A tyrosine on a strand of ferrous iron transport protein A, from an Omnitrophica bacterium, is the landmark of this binding site. Its ring offers a surface to lean against, its hydroxyl can form hydrogen bonds, and the binder, a nanobody, gathers several residues around it.

The target, possibly one domain of the protein: MRFRFRGNPVKNTCDNILPLAKLKVGQKGVVAYLQTANRQRLQKIMAMGILPGKTITLLQKFPSYVFQVGLSQFAVDRELAEAIILQDVDRIN

The starting nanobody: QVQLQESGGGLVQAGGSLRLSCAASGNTFRTNAMGWYRQAPGKEREFVAAITSRGSTNYADSVKGRFTISRDNAKNTVYLQMNSLKPEDTAVYYCASGLNLYWGQGTQVTVSS

Modelled complex:
């Protein structure tokens, strides 16, 4: 498919899942799940209000990952940014 | 309050197959991603596979092409089909609900050479 088409690979699917660390600056996605069992990281992520269904926008990748959730911004390291898995990344991306 | 119970583990020869099940009770199963993790002795618990509420899947590189995660929302159950098993897959396998807030007690998978 698809699509459309179709000069590109299949792109416009609900399978557009990426870690926060893999977004381009300016991209956004909806929190799907967390990919870590480390309790300190889980506690940090929950303290940021990161819940299923929340939209996250990546603002910066260097020197640290900065993202926005609602009106709040957070700076995190690569390991935490890799643990937050988003879906529906820019729907069109 | 979500309770998770894994089953289907056991001893299997290398190259064999097992199917793990995770029965979930409580509310919100249908709106949560579900995942499988594993822990070998002396190692940290590691990600194996996840499936979103919409059915999209992701896998650790070490299991891609051999393991398949699926869900049956009518039964509140997540499955892990494990094919072409290797001794390196030996671990306790854990089911987790979204954001890894709820975990099962684990099921042992042992793959002999």
């Amino acid at each position: 498919m698809r699509f459309r088409f179709r000069g590109n690979p299949v792109k416009n699917t609900c399978d557009n899942i990426l870690p926060l660390a893999k977004l381009k600056v300016g991209q956004k996605g909806v929190v799907a799940y967390l990919q870590t069992a480390n309790r300190q990281r889980l506690q940090k992520i929950m303290a940021m209000g990161i819940l299923p269904g929340k939209t996250i926008t990546l603002l910066q990748k260097f020197p640290s990952y900065v993202f926005q959730v609602g009106l709040s911004q957070f700076a995190v390291d690569r390991e935490l940014a890799e643990a937050i898995i988003l879906q529906d990344v820019d729907r069109i991306n | 309050q979500v309770q998770l119970q894994e089953s289907g583990g056991g001893l299997v020869q290398a190259g064999g197959s097992l199917r793990l099940s995770c029965a979930a009770s409580g509310n919100t199963f249908r709106t949560n991603a579900m995942g499988w993790y594993r822990q070998a002795p002396g190692k940290e618990r590691e990600f194996v596979a996840a499936i979103t509420s919409r059915g999209s899947t992701n896998y650790a590189d070490s299991v891609k092409g051999r393991f398949t995660i699926s869900r049956d929302n009518a039964k509140n159950t997540v499955y892990l089909q494990m094919n072409s098993l290797k001794p390196e897959d030996t671990a306790v396998y854990y089911c987790a609900s979204g954001l890894n807030l709820y975990w099962g007690q684990g099921t042992q998978v042992t793959v002999s050479s």

All structures here are computed, and every gain, loss or lack of effect is likewise an estimate, not a measurement. Numbering runs sequentially along each chain and follows no antibody scheme.

At the start, that tyrosine, target Y33, meets binder A33 in CDR1 and A50, T52 and N58 in CDR2. Binder R54 and S56 reach the target's acidic D88 and D15, respectively. CDR3 lies against a nonpolar patch around target L34, while the binder's framework Y37 hydrogen-bonds to the backbone of target L34 and T36.

## Candidate 1: N100→L/L101→R

Both substitutions are in CDR3. Binder N100 hydrogen-bonds to the backbone of target L34 and T36 and touches helix residue L42, while L101 only grazes target M46. The candidate is predicted to bind more tightly and becomes the working design.

L100 now rests against target L34, A37 and L42, and R101 lies along target M46 and hydrogen-bonds to the backbone of I50. Better coverage of nonpolar surface may outweigh the hydrogen bonds given up, though neither substitution can be credited alone.

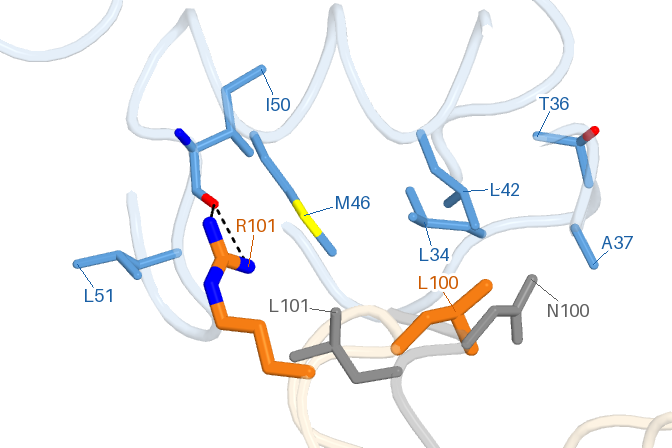
N100→L/L101→R near target L34, L42, M46 and I50, with old side chains gray, new ones orange and target residues blue. Here and below, any dashes link polar atoms that lie close in one sampled model; the discussion ignores those that don't recur across predictions.

## Candidate 2: A50→V/G98→A

Binder A50 sits against target Y33, and G98 in CDR3 has only marginal contact with target P52. The modelled interaction gets weaker, so the working design stays.

No reliable binding geometry emerges from which to read new contacts. Both substitutions add bulk, and replacing glycine also restricts the backbone, but the pair cannot show which change matters.

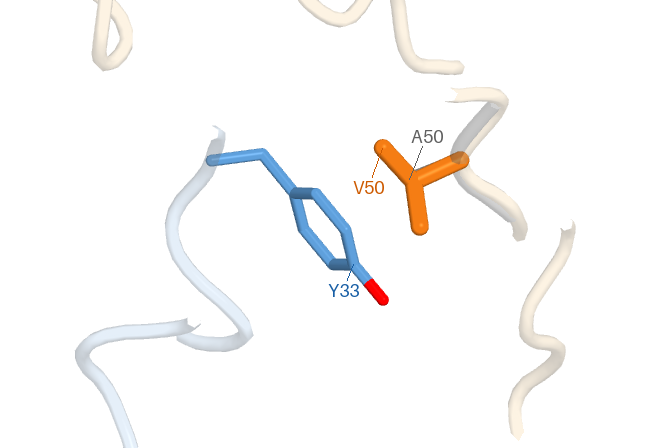
A50→V beside target Y33, laid onto the working design's pose.

## Candidate 3: S53→F/R54→S

In CDR2, S53 brushes target Q87, while R54 touches target D15 and forms a salt bridge with D88. This pair is expected to reduce affinity greatly and is dropped.

The binder cannot be placed with confidence. Removing a positive charge beside acidic residues is a plausible cause, although the bulky phenylalanine may contribute.

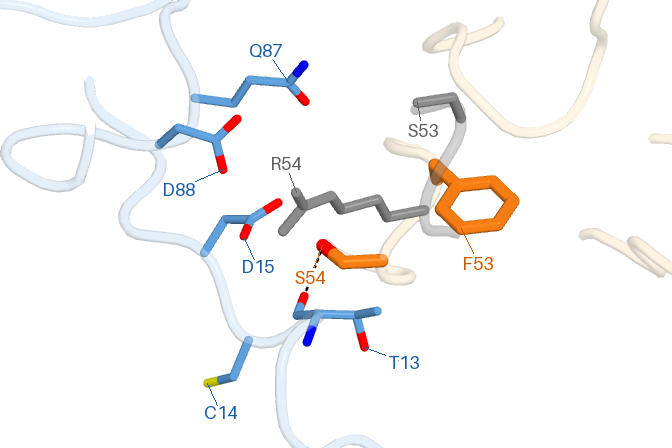
S53→F/R54→S with target D15, Q87 and D88.

## Candidate 4: S56→Y/L99→S

Binder S56 hydrogen-bonds to target D15, and L99 in CDR3 spreads over target V31, Y33, L34, I50, L51 and P52. The candidate is superior by the score, and both substitutions enter the working design.

The pose shifts. S99 keeps only the contact with target P52, and Y56 merely skims target N16 and I17. However, binder G98 gains a backbone-to-backbone hydrogen bond with target L34, and binder Y37 moves its hydrogen bond from target L34 to T36. A smaller residue at 99 may let the main chains approach, although that substitution is not isolated. A side chain with many contacts is not necessarily the best fit.

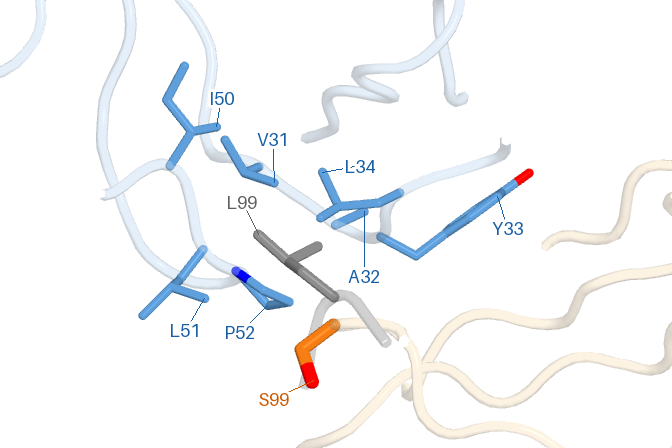
L99→S among target V31, Y33, L34, I50, L51 and P52.

## Candidate 5: N58→T/G98→P

In the working design, N58 hydrogen-bonds to target Q35, and G98 pairs with the backbone of target L34. The candidate is predicted to bind far more weakly and is set aside.

Its pose is uncertain. Proline has no amide hydrogen and constrains the chain, so it may disrupt the backbone pairing, while threonine at 58 could carry its own cost.

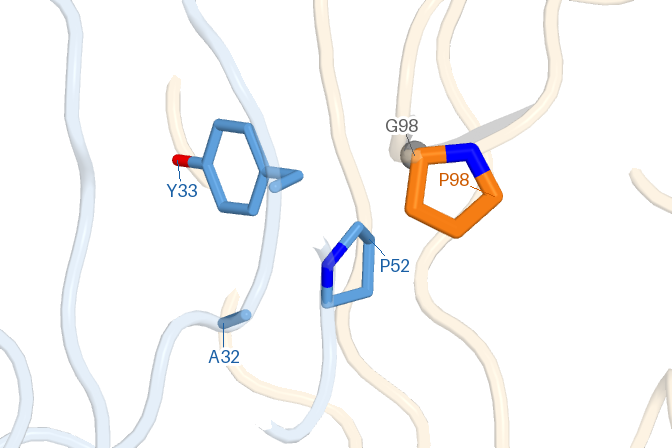
G98→P near target A32, Y33 and P52.

## Candidate 6: T52→F/N58→I

Binder T52 leans on target Y33, and N58 bonds to target Q35. The modelled interaction gets much weaker, and neither substitution is kept.

Without a dependable complex, the reason is conjecture: phenylalanine may crowd the target's tyrosine, or branched, nonpolar isoleucine may fit poorly where an amide sits.

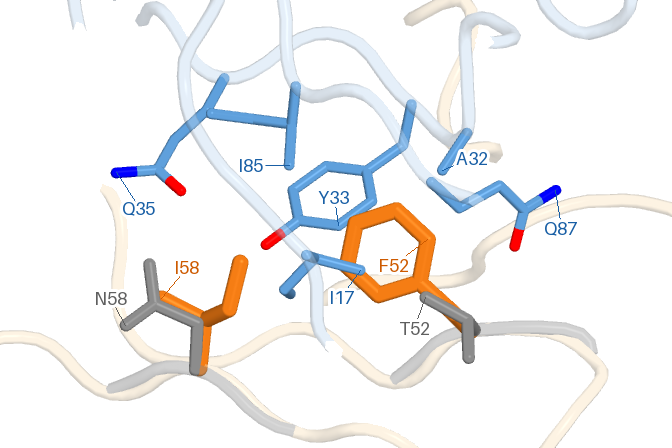
T52→F/N58→I overlaid on the working design's pose, near target I17, Y33 and Q35.

## Candidate 7: Y56→Q/N58→M

Binder Y56 lightly touches target N16 and I17, and N58 supplies the hydrogen bond to target Q35. By the score, this candidate is far inferior, leaving the working design unchanged.

No clear pose results. Since Y56 makes so little contact, suspicion falls on the longer side chain at 58, though the effects are not separated.

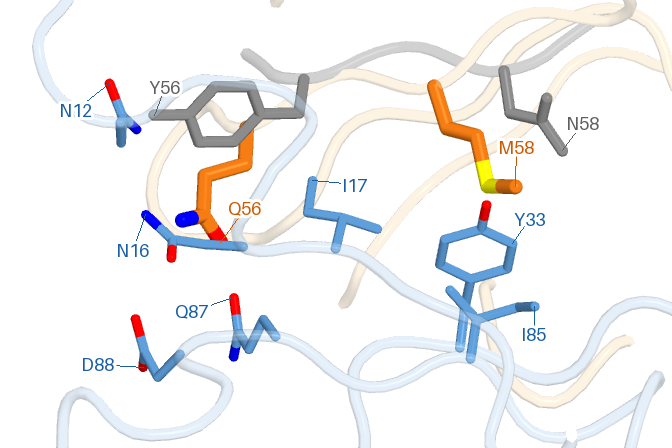
Y56→Q/N58→M with target N16, I17 and Y33.

## Candidate 8: A33→N/S99→F

Binder A33 lies against target Y33, and S99 against target P52. Much weaker binding is predicted, and the pair is discarded.

The new contacts cannot be established. Both substitutions enlarge small residues near the target strand, which could hold the binder too far away for backbone pairing.

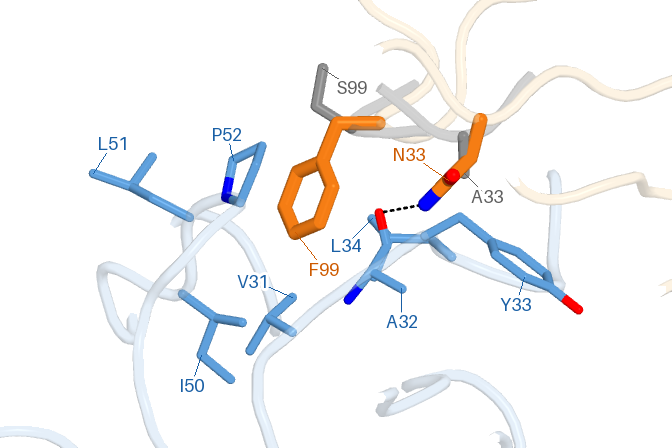
A33→N/S99→F near target Y33, L34 and P52.

## Candidate 9: N58→Q/R101→M

Binder N58 bonds to target Q35, whereas R101 has no steady target partner in the current pose. The substitutions are expected to reduce affinity sharply and are not carried forward.

Here a pose is available. Q58 touches target I17 in place of bonding to Q35, M101 meets target M46, and binder Y37 loses its hydrogen bond to the target T36 backbone. Even a slightly longer amide may disturb the fit, though the lost charge at 101 could also matter.

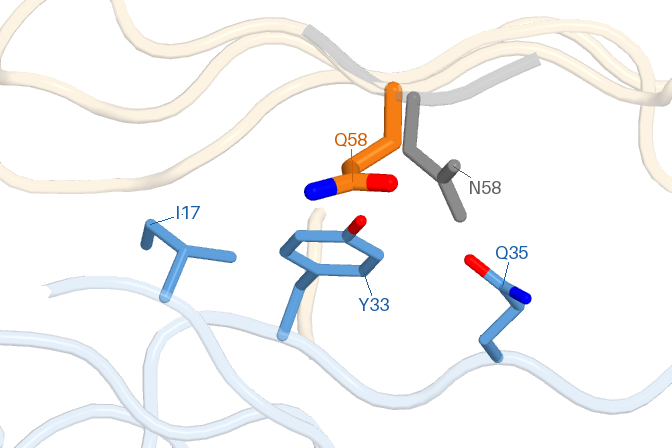
N58→Q with target I17, Y33 and Q35.

## Candidate 10: R54→D/L100→I

Binder R54 forms a salt bridge with target D88 but also lies near the like-charged target R91. L100 contacts target L34, T36 and L42. The candidate is far inferior by the score and is dropped.

Its placement is unresolved. Aspartate might suit R91, but it would probably repel D88. Isoleucine branches closer to the backbone than leucine and may also fit the nonpolar patch less well.

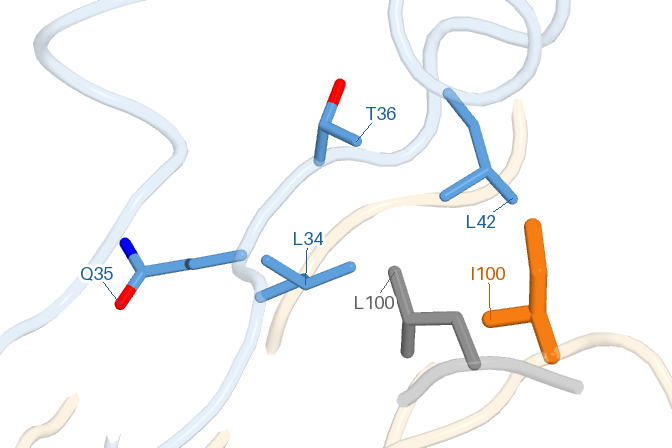
L100→I placed on the working design's pose, among target L34, T36 and L42.

## Candidate 11: R54→P/G98→N

Binder R54 pairs with the charge of target D88, and G98 with the main chain of target L34. The modelled interaction becomes far weaker, so the working design stands.

No trustworthy pose is found. Proline cannot make the salt bridge and may reshape CDR2, while asparagine adds a side chain where there may be little room.

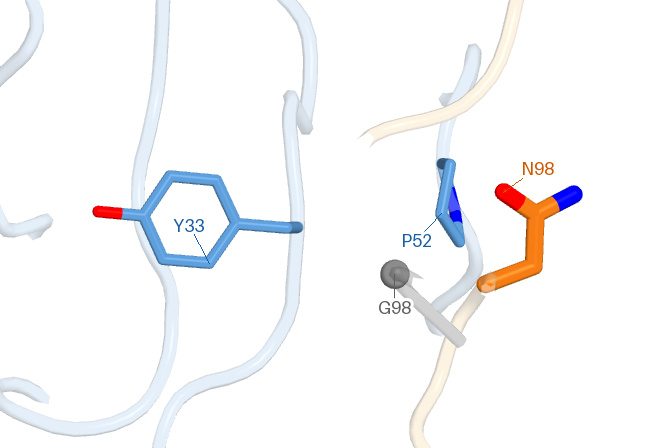
G98→N near target Y33 and P52, overlaid on the working design's pose.

## Candidate 12: N58→V/G98→Y

The outgoing residues hydrogen-bond to neighbours on the target, N58 to Q35 and G98 to L34. This candidate is predicted to bind much more weakly and is not retained.

The geometry remains uncertain. Valine replaces a polar amide with a branched hydrocarbon, and a tyrosine ring at 98 could obstruct the close approach of the backbones.

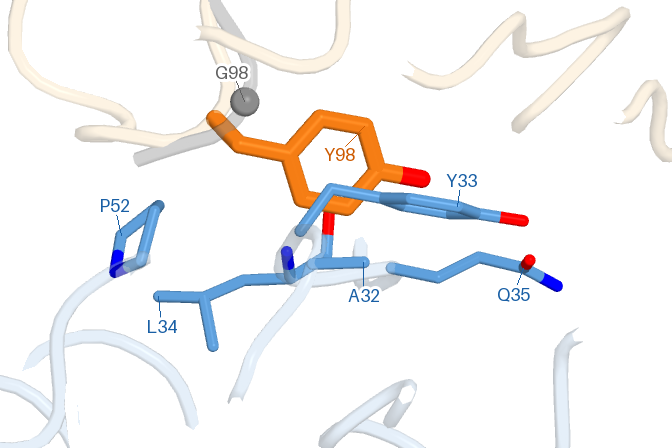
G98→Y laid onto the working design's pose, with target Y33, L34 and P52.

## Candidate 13: A33→K/Y56→G

Binder A33 touches target Y33, while Y56 sits at the fringe of target N16 and I17. The pair is expected to reduce affinity substantially and is set aside.

There is no convincing pose to inspect. A long, charged lysine may be hard to accommodate beside the target's ring, and glycine could loosen CDR2.

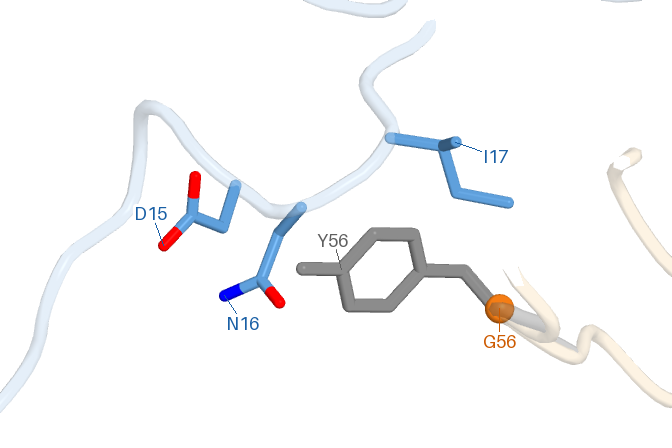
Y56→G on the working design's pose, beside target D15, N16 and I17.

## Candidate 14: R54→S/G98→S

Serine replaces both R54, the partner of target D88, and G98, the partner of target L34. The result is far inferior by the score, and the working design is kept.

The complex is poorly defined. Serine cannot replace arginine's charge or reach, and even its small side chain may be too much at 98. Either could explain the loss.

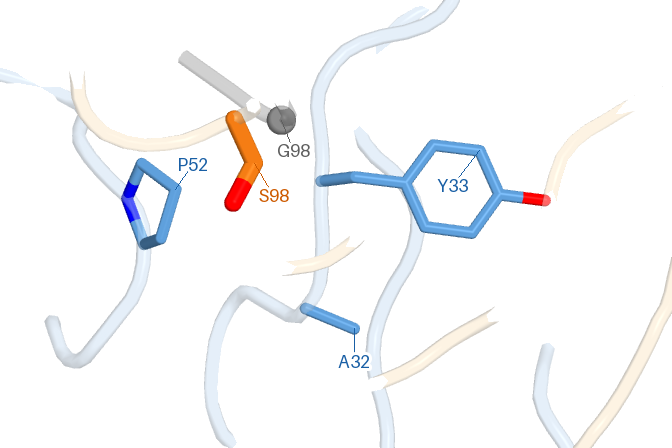
G98→S superimposed on the working design's pose, near target A32, Y33 and P52.

## Candidate 15: A50→D/R101→F

Binder A50 rests on target Y33, and R101 lacks a consistent target contact. The modelled interaction weakens greatly, and both substitutions are discarded.

No firm placement emerges. Burying a carboxylate against an aromatic ring is likely to be costly, though phenylalanine at 101 may share the blame.

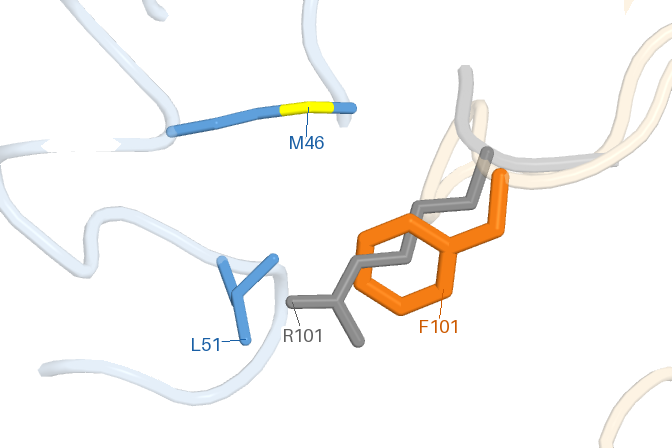
R101→F near target M46 and L51, laid onto the working design's pose.

## Candidate 16: A50→V/Y56→S

Binder A50 contacts target Y33, and Y56 only brushes target N16 and I17. These substitutions are expected to enhance affinity, and the candidate becomes the working design.

V50 keeps the contact with target Y33. The restored S56 hydrogen-bonds to target D15 again, and binder R54 gains a salt bridge to that same aspartate, so better pairing with the acidic loop may explain the gain.

Valine at 50 also appears in candidate 2, which suggests that G98→A is the liability there, although the backgrounds differ. Meanwhile, binder N58 loses its bond to target Q35, so that bond alone does not explain the poor showing of candidates altered at 58.

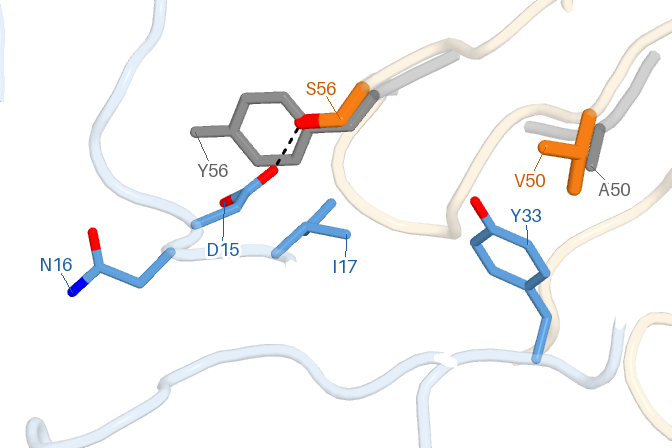
A50→V/Y56→S with target D15, N16, I17 and Y33.

## What the target wants

The best design overall is candidate 16: QVQLQESGGGLVQAGGSLRLSCAASGNTFRTNAMGWYRQAPGKEREFVAVITSRGSTNYADSVKGRFTISRDNAKNTVYLQMNSLKPEDTAVYYCASGSLRYWGQGTQVTVSS

It carries A50→V/L99→S/N100→L/L101→R relative to the start, is predicted to bind far more tightly, and has a confidently modelled interface.

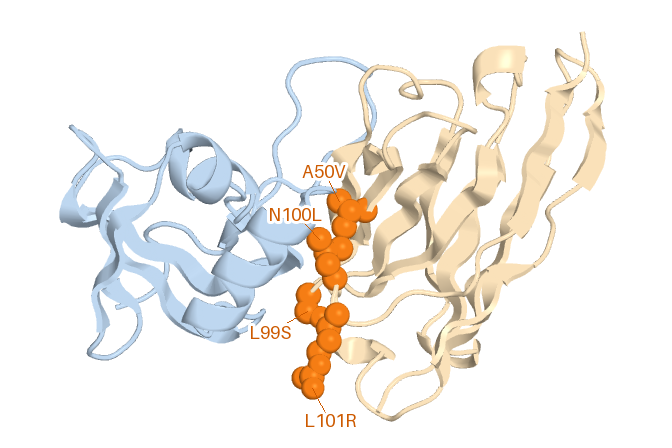
The final complex, with the target pale blue, the binder pale orange and side chains that differ from the start as orange spheres.

Because substitutions come in pairs, preferences at single positions are inferences. Around target Y33, the predictions favor compact, uncharged side chains: binder A33, V50 and T52. At target D15 and D88, they favor a positive R54 supported by a small hydrogen-bonding S56. Asparagine is preferred at 58, for reasons the contacts leave open.

In CDR3, the predictions favor glycine at 98 for backbone pairing with target L34, a small serine at 99, leucine at 100 against target L34 and L42, and arginine at 101 beside target M46. Framework Y37 and F47 complete the interface along target Q35 to A37.

The predictions argue against bulk or charge beside the target's tyrosine, any side chain at binder position 98, a large one at 99, and the loss of R54 or N58.